Engineer: The target is phosphopantetheine adenylyltransferase: MRTAVYAGSFDPPTNGHLWMIEQGLKLFDRLHVAIGSNPSKSYTFDVDTRIAMLQQSLPSCERLTISHFDNRYLVDYAEEVGAHYILRGIRSPNDYEYERVMRHINGDMAPKVTTTFLMPPRDIAELSSSMIKGLTGPEGWQDTVCRYVPAPVMEQLQAHYSK

The starting minibinder is: SYGENPKDYSAEEHIEIAREFFEGRGYKIEIEAIEDPDAYPDESPYYFDVILYDKNGNEVFAFKMTAEQVLDLR

Analyst: All structures and changes in binding discussed here are computed predictions, not confirmed by measurement.

Engineer: What does the first step, F61L/L73M, do?

Analyst: Predicted binding is essentially unchanged, so the starting design remains the parent. On the binder's third strand, Leu61 touches target Val101 and His104, as phenylalanine does. Binder loop residue 73 trades target Met102 for Tyr98, and the pose shifts without net benefit.

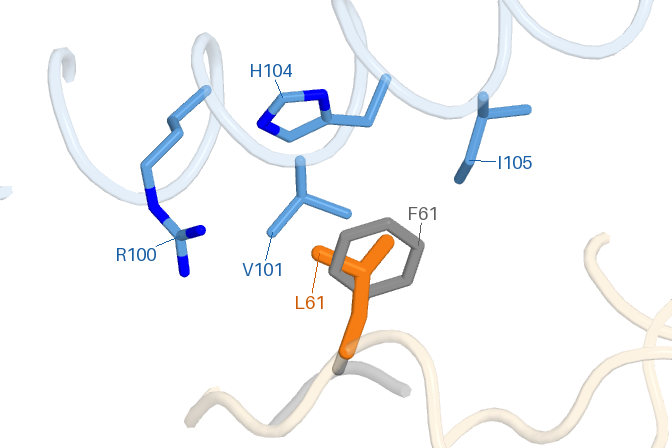
F61L is shown with the old side chain gray, the new one orange, and target Arg100, Val101, His104 and Ile105 blue. Dashes in these pictures mark polar contacts in a single prediction; some don't hold up in repeat predictions, and the text doesn't count them.

Engineer: And M65P?

Analyst: It ranks better and becomes the parent. In this binder loop, methionine rests against target Tyr98, whereas proline only grazes it. The pose shifts: binder Gln69 gains a backbone hydrogen bond to that tyrosine, while binder Phe22 loses target Met102. Proline's rigidity may hold the loop in a more useful shape.

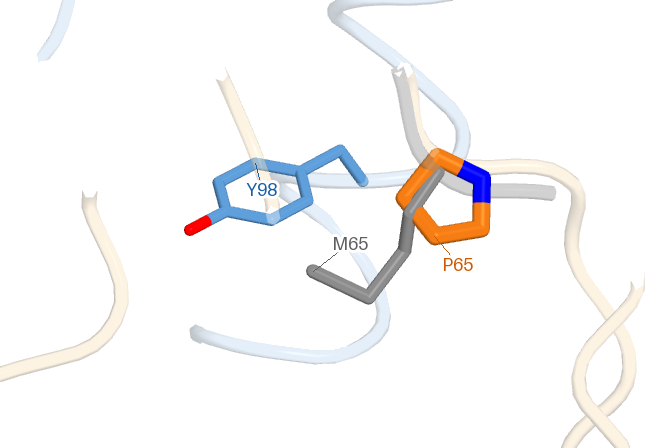
M65P is shown with target Tyr98.

Engineer: What about E20K/D42G/P65M?

Analyst: Predicted binding is weaker, so the parent stays. Binder positions 20 and 42 make no lasting target contact either way. Methionine regains its packing against target Tyr98, but binder Gln69 and Tyr9 lose hydrogen bonds and binder Leu73 leaves target Met102. Removing proline is the likely cause, though it is not isolated here.

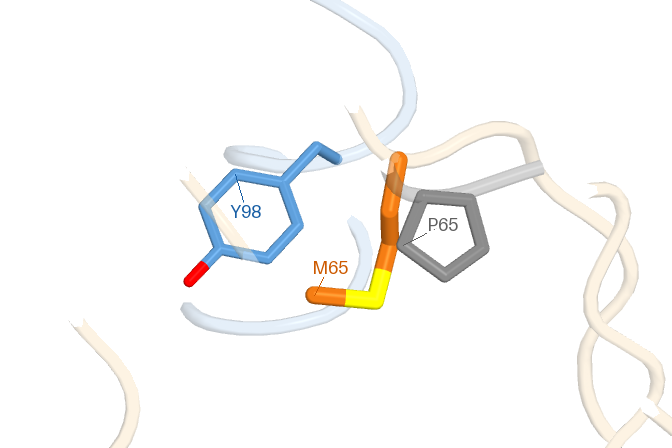
P65M is shown with target Tyr98.

Engineer: How does E35K fare?

Analyst: It ranks about level and is not kept. Position 35, on the binder's first strand, has no steady contact with the target whichever charge it carries.

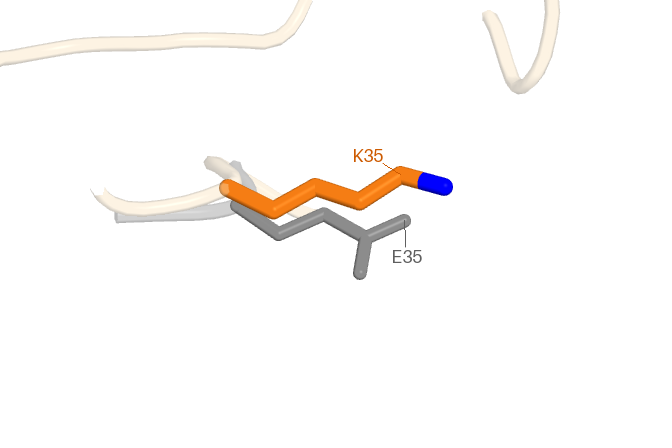
E35K is shown, with no target residue near enough to draw.

Engineer: What happens with D8H/L52R/L71W?

Analyst: It ranks far worse, and no reliable pose emerges. In the parent, Asp8 has no stable contact, Leu52 brushes target Val101 and Ile105, and Leu71 lies against target Lys41. A charge beside hydrophobic residues or a bulky tryptophan could be responsible, but their effects cannot be separated.

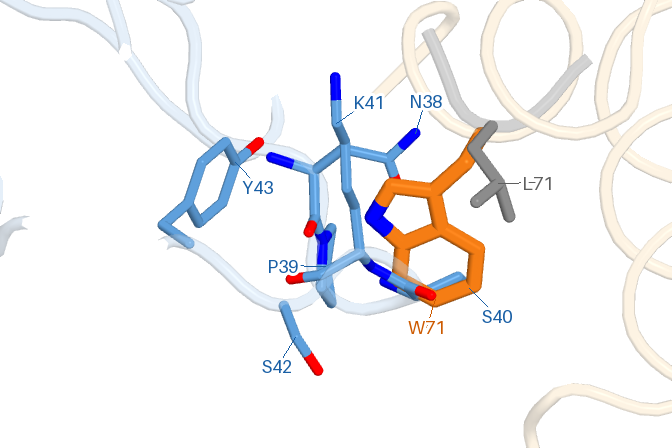
L71W is shown with the target stretch from Asn38 to Tyr43.

Engineer: And Q69F?

Analyst: Predicted binding is greatly reduced, again without a dependable pose. Gln69, in the binder's second helix, hydrogen-bonds to target Asn94, and meets target Tyr98 through packing and a backbone hydrogen bond. Phenylalanine lacks the polar amide, which this spot appears to need.

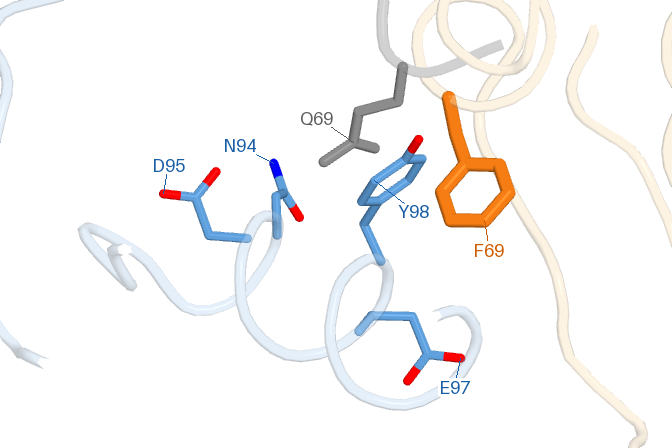
Q69F is shown with target Asn94, Asp95, Glu97 and Tyr98.

Engineer: What does F63H/R74K give?

Analyst: A far worse ranking. On the binder's third strand, His63 retains target Tyr98 and Val101 and adds Glu97. At the binder's tail, Arg74 only skims target Ser37 and Asn38, while Lys74 hydrogen-bonds to target Asn38 and Ser40. These added contacts do not explain the drop, though polar histidine may suit a hydrophobic patch poorly.

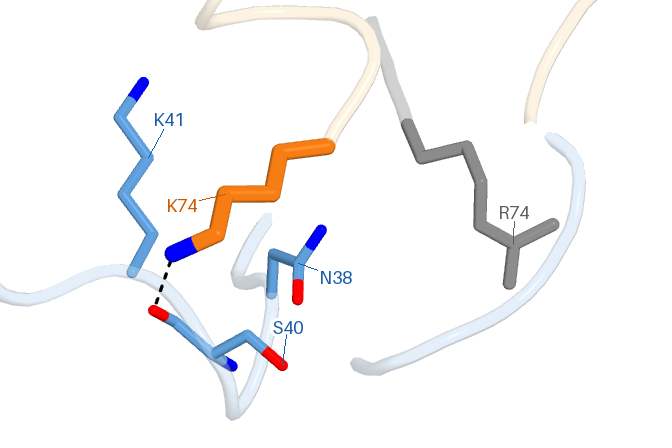
R74K is shown with target Asn38, Ser40 and Lys41.

Engineer: How about E20K/R25F/D42G?

Analyst: Predicted binding is stronger, and all three replacements enter the parent. In the binder's first helix, Phe25 keeps arginine's contacts with target Tyr73 and Met109 and adds Ile105, while binder Phe21 gains packing against that tyrosine. Positions 20 and 42 still hold no contact. An aromatic ring meeting a hydrophobic surface is the plausible explanation, although R25F is never tested alone.

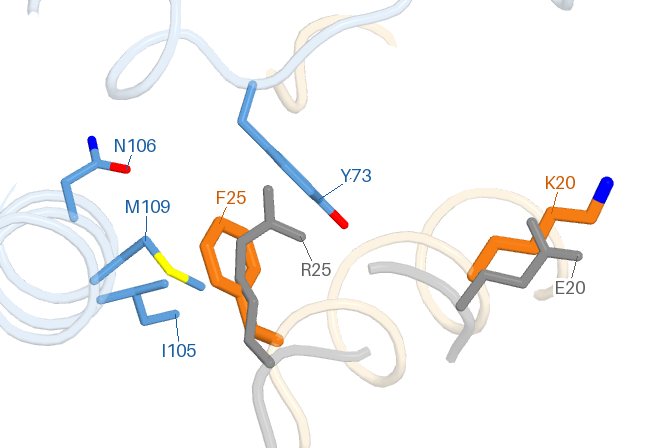
R25F and E20K are shown with target Tyr73, Ile105, Asn106 and Met109.

Engineer: And F61P?

Analyst: This step ranks worse than the new parent. Binder Phe61 covers target Val101, His104 and Ile105, whereas proline reaches only Arg100. Binder Phe21 also loses target Tyr73. The lost hydrophobic cover probably matters, and proline may distort the strand.

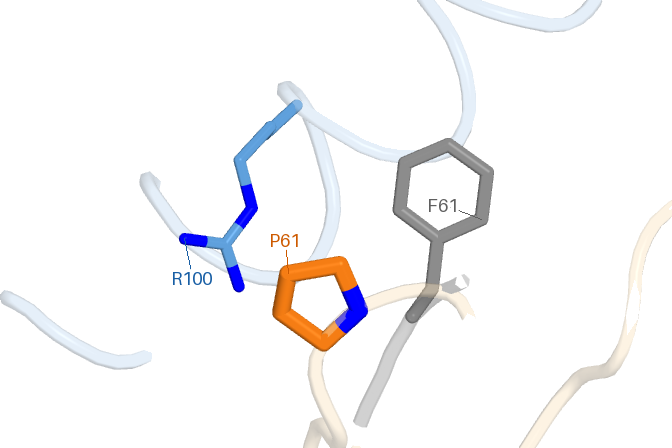
F61P is shown with target Arg100.

Engineer: What comes of E4L?

Analyst: Predicted binding is about the same, and the parent stands. Binder Glu4, in a loop, touches target Ser42 and Tyr43. Leucine gives up those contacts, which suggests they contribute little.

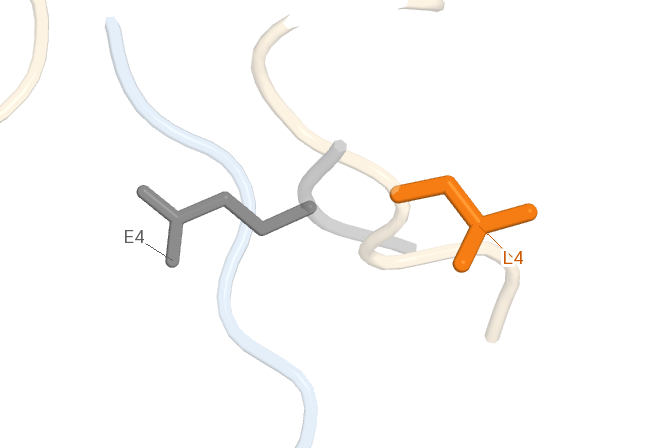
E4L is shown, with no target residue near enough to draw.

Engineer: What about F63Y?

Analyst: Predicted binding is much weaker, and the binder cannot be placed with confidence. Its Phe63 sits against target Tyr98 and Val101. Tyrosine adds only a hydroxyl, so the site may lack room or a partner for a polar group, consistent with the histidine variant.

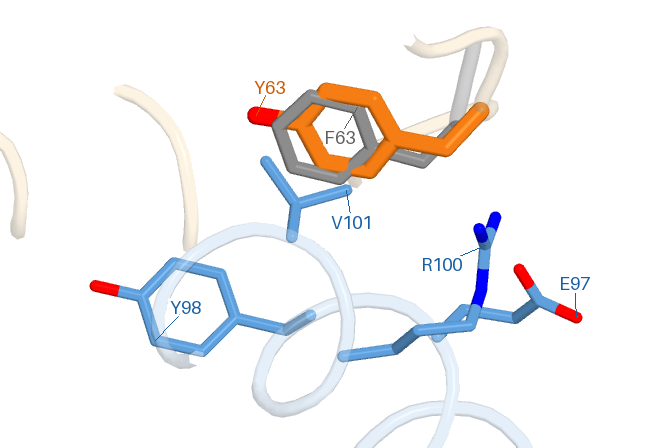
F63Y is shown with target Glu97, Tyr98, Arg100 and Val101.

Engineer: And T66N?

Analyst: The ranking hardly moves, so threonine stays. Either residue in this binder loop only brushes target Asn94. A hydrogen bond from binder Tyr27 to target Asp108 disappears at no evident cost.

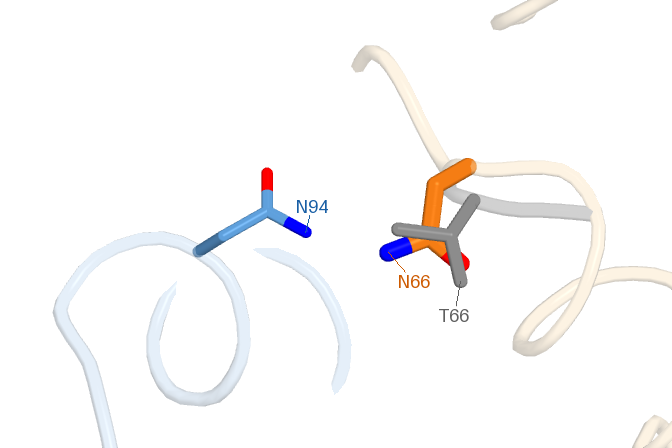
T66N is shown with target Asn94.

Engineer: How does P6Y do?

Analyst: It leaves predicted binding unchanged and is not carried forward. Despite its size, tyrosine in this binder loop just grazes target Ser130, as proline does. The same binder Tyr27 hydrogen bond is lost.

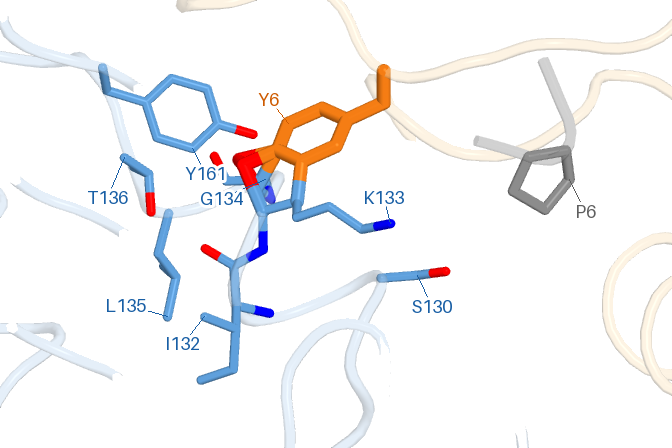
P6Y is shown with target residues including Ser130, Lys133, Thr136 and Tyr161.

Engineer: What follows from Y2F/E4S/P65K?

Analyst: It ranks far worse, with no trustworthy pose. In the parent, Tyr2 lightly touches target Lys133, Thr136 and Tyr161, Glu4 meets target Ser42 and Tyr43, and Pro65 skims target Tyr98. Earlier steps make the loss of proline a suspect, but any of the three could contribute.

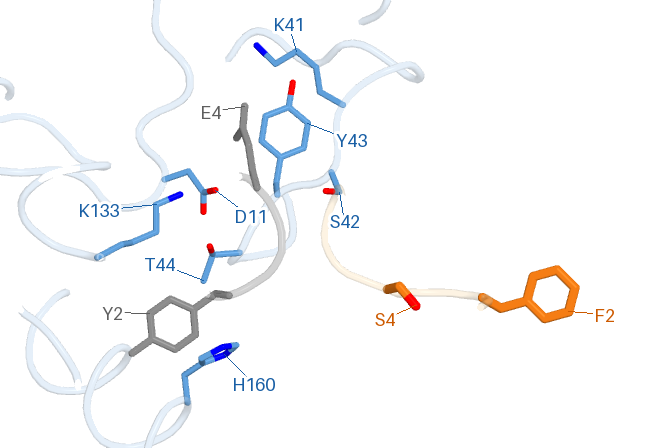
Y2F and E4S are shown with target residues including Lys41, Ser42, Tyr43 and Lys133.

Engineer: And L52F?

Analyst: Predicted binding is sharply reduced. On the binder's second strand, leucine scarcely reaches target Ile105, while phenylalanine presses against Val101. Binder Ala62 and Arg74 gain contacts, but binder Phe21 loses target Tyr73, and binder Gln69 loses hydrogen bonds to target Asp95 and Tyr98. The larger ring may push the interface out of its preferred fit.

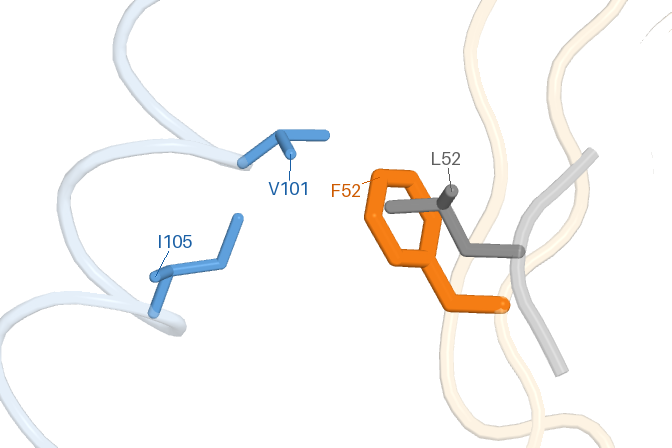
L52F is shown with target Val101 and Ile105.

Engineer: What does E35K/D49K do?

Analyst: Predicted binding is improved, and both replacements are kept. Neither binder strand position contacts the target steadily, before or after, although binder Phe25 gains target Val75. Since E35K alone is neutral on an earlier parent, D49K or the pair may act indirectly through charge. The contacts do not settle the cause.

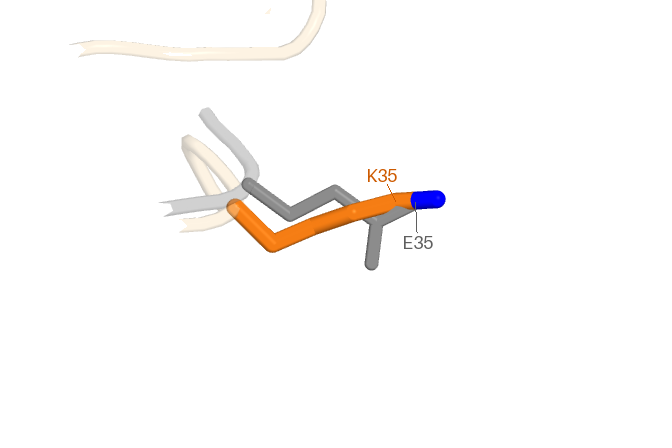
E35K is shown, with no target residue near enough to draw.

Engineer: Which design is best overall?

Analyst: The one carrying E20K/R25F/E35K/D42G/D49K/M65P. It ranks far better than the start and has a confidently predicted interface. Its sequence is: SYGENPKDYSAEEHIEIARKFFEGFGYKIEIEAIKDPDAYPGESPYYFKVILYDKNGNEVFAFKPTAEQVLDLR

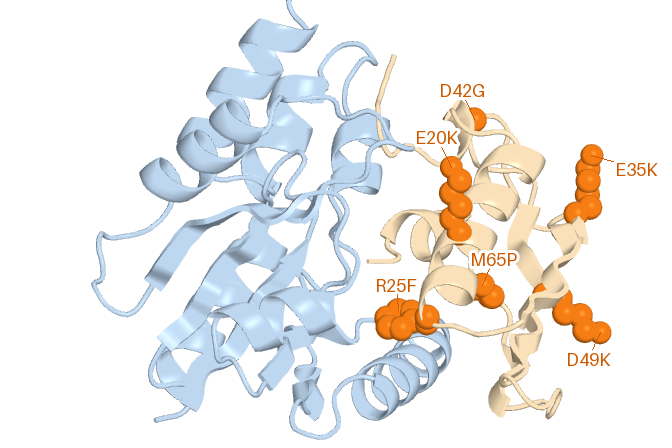
The final complex is shown with the target pale blue, the binder pale orange, and side chains that differ from the start as orange spheres.

Engineer: What does this target want from a binder?

Analyst: The predictions favor hydrophobic cover over the target's helical Tyr98, Val101, Met102, Ile105 and Met109, extending to Tyr73 and Val75. Binder phenylalanines 21, 22, 25, 61 and 63 supply it, with Tyr27 and Leu73. Leucine appears tolerable at 61, at least alongside L73M.

Around that core, they favor binder Pro65, a polar Gln69 and a modestly sized Leu52, with lysines at 35 and 49 together. At the edge, binder Tyr9 and Leu71 meet target Lys41, and binder Asp72 forms a salt bridge with target Arg88.

They disfavor polar rings at binder position 63, proline at 61, phenylalanine at 52 or 69, and combinations that remove Pro65. Extra contacts alone do not ensure stronger predicted binding, so preserving the core's fit comes first.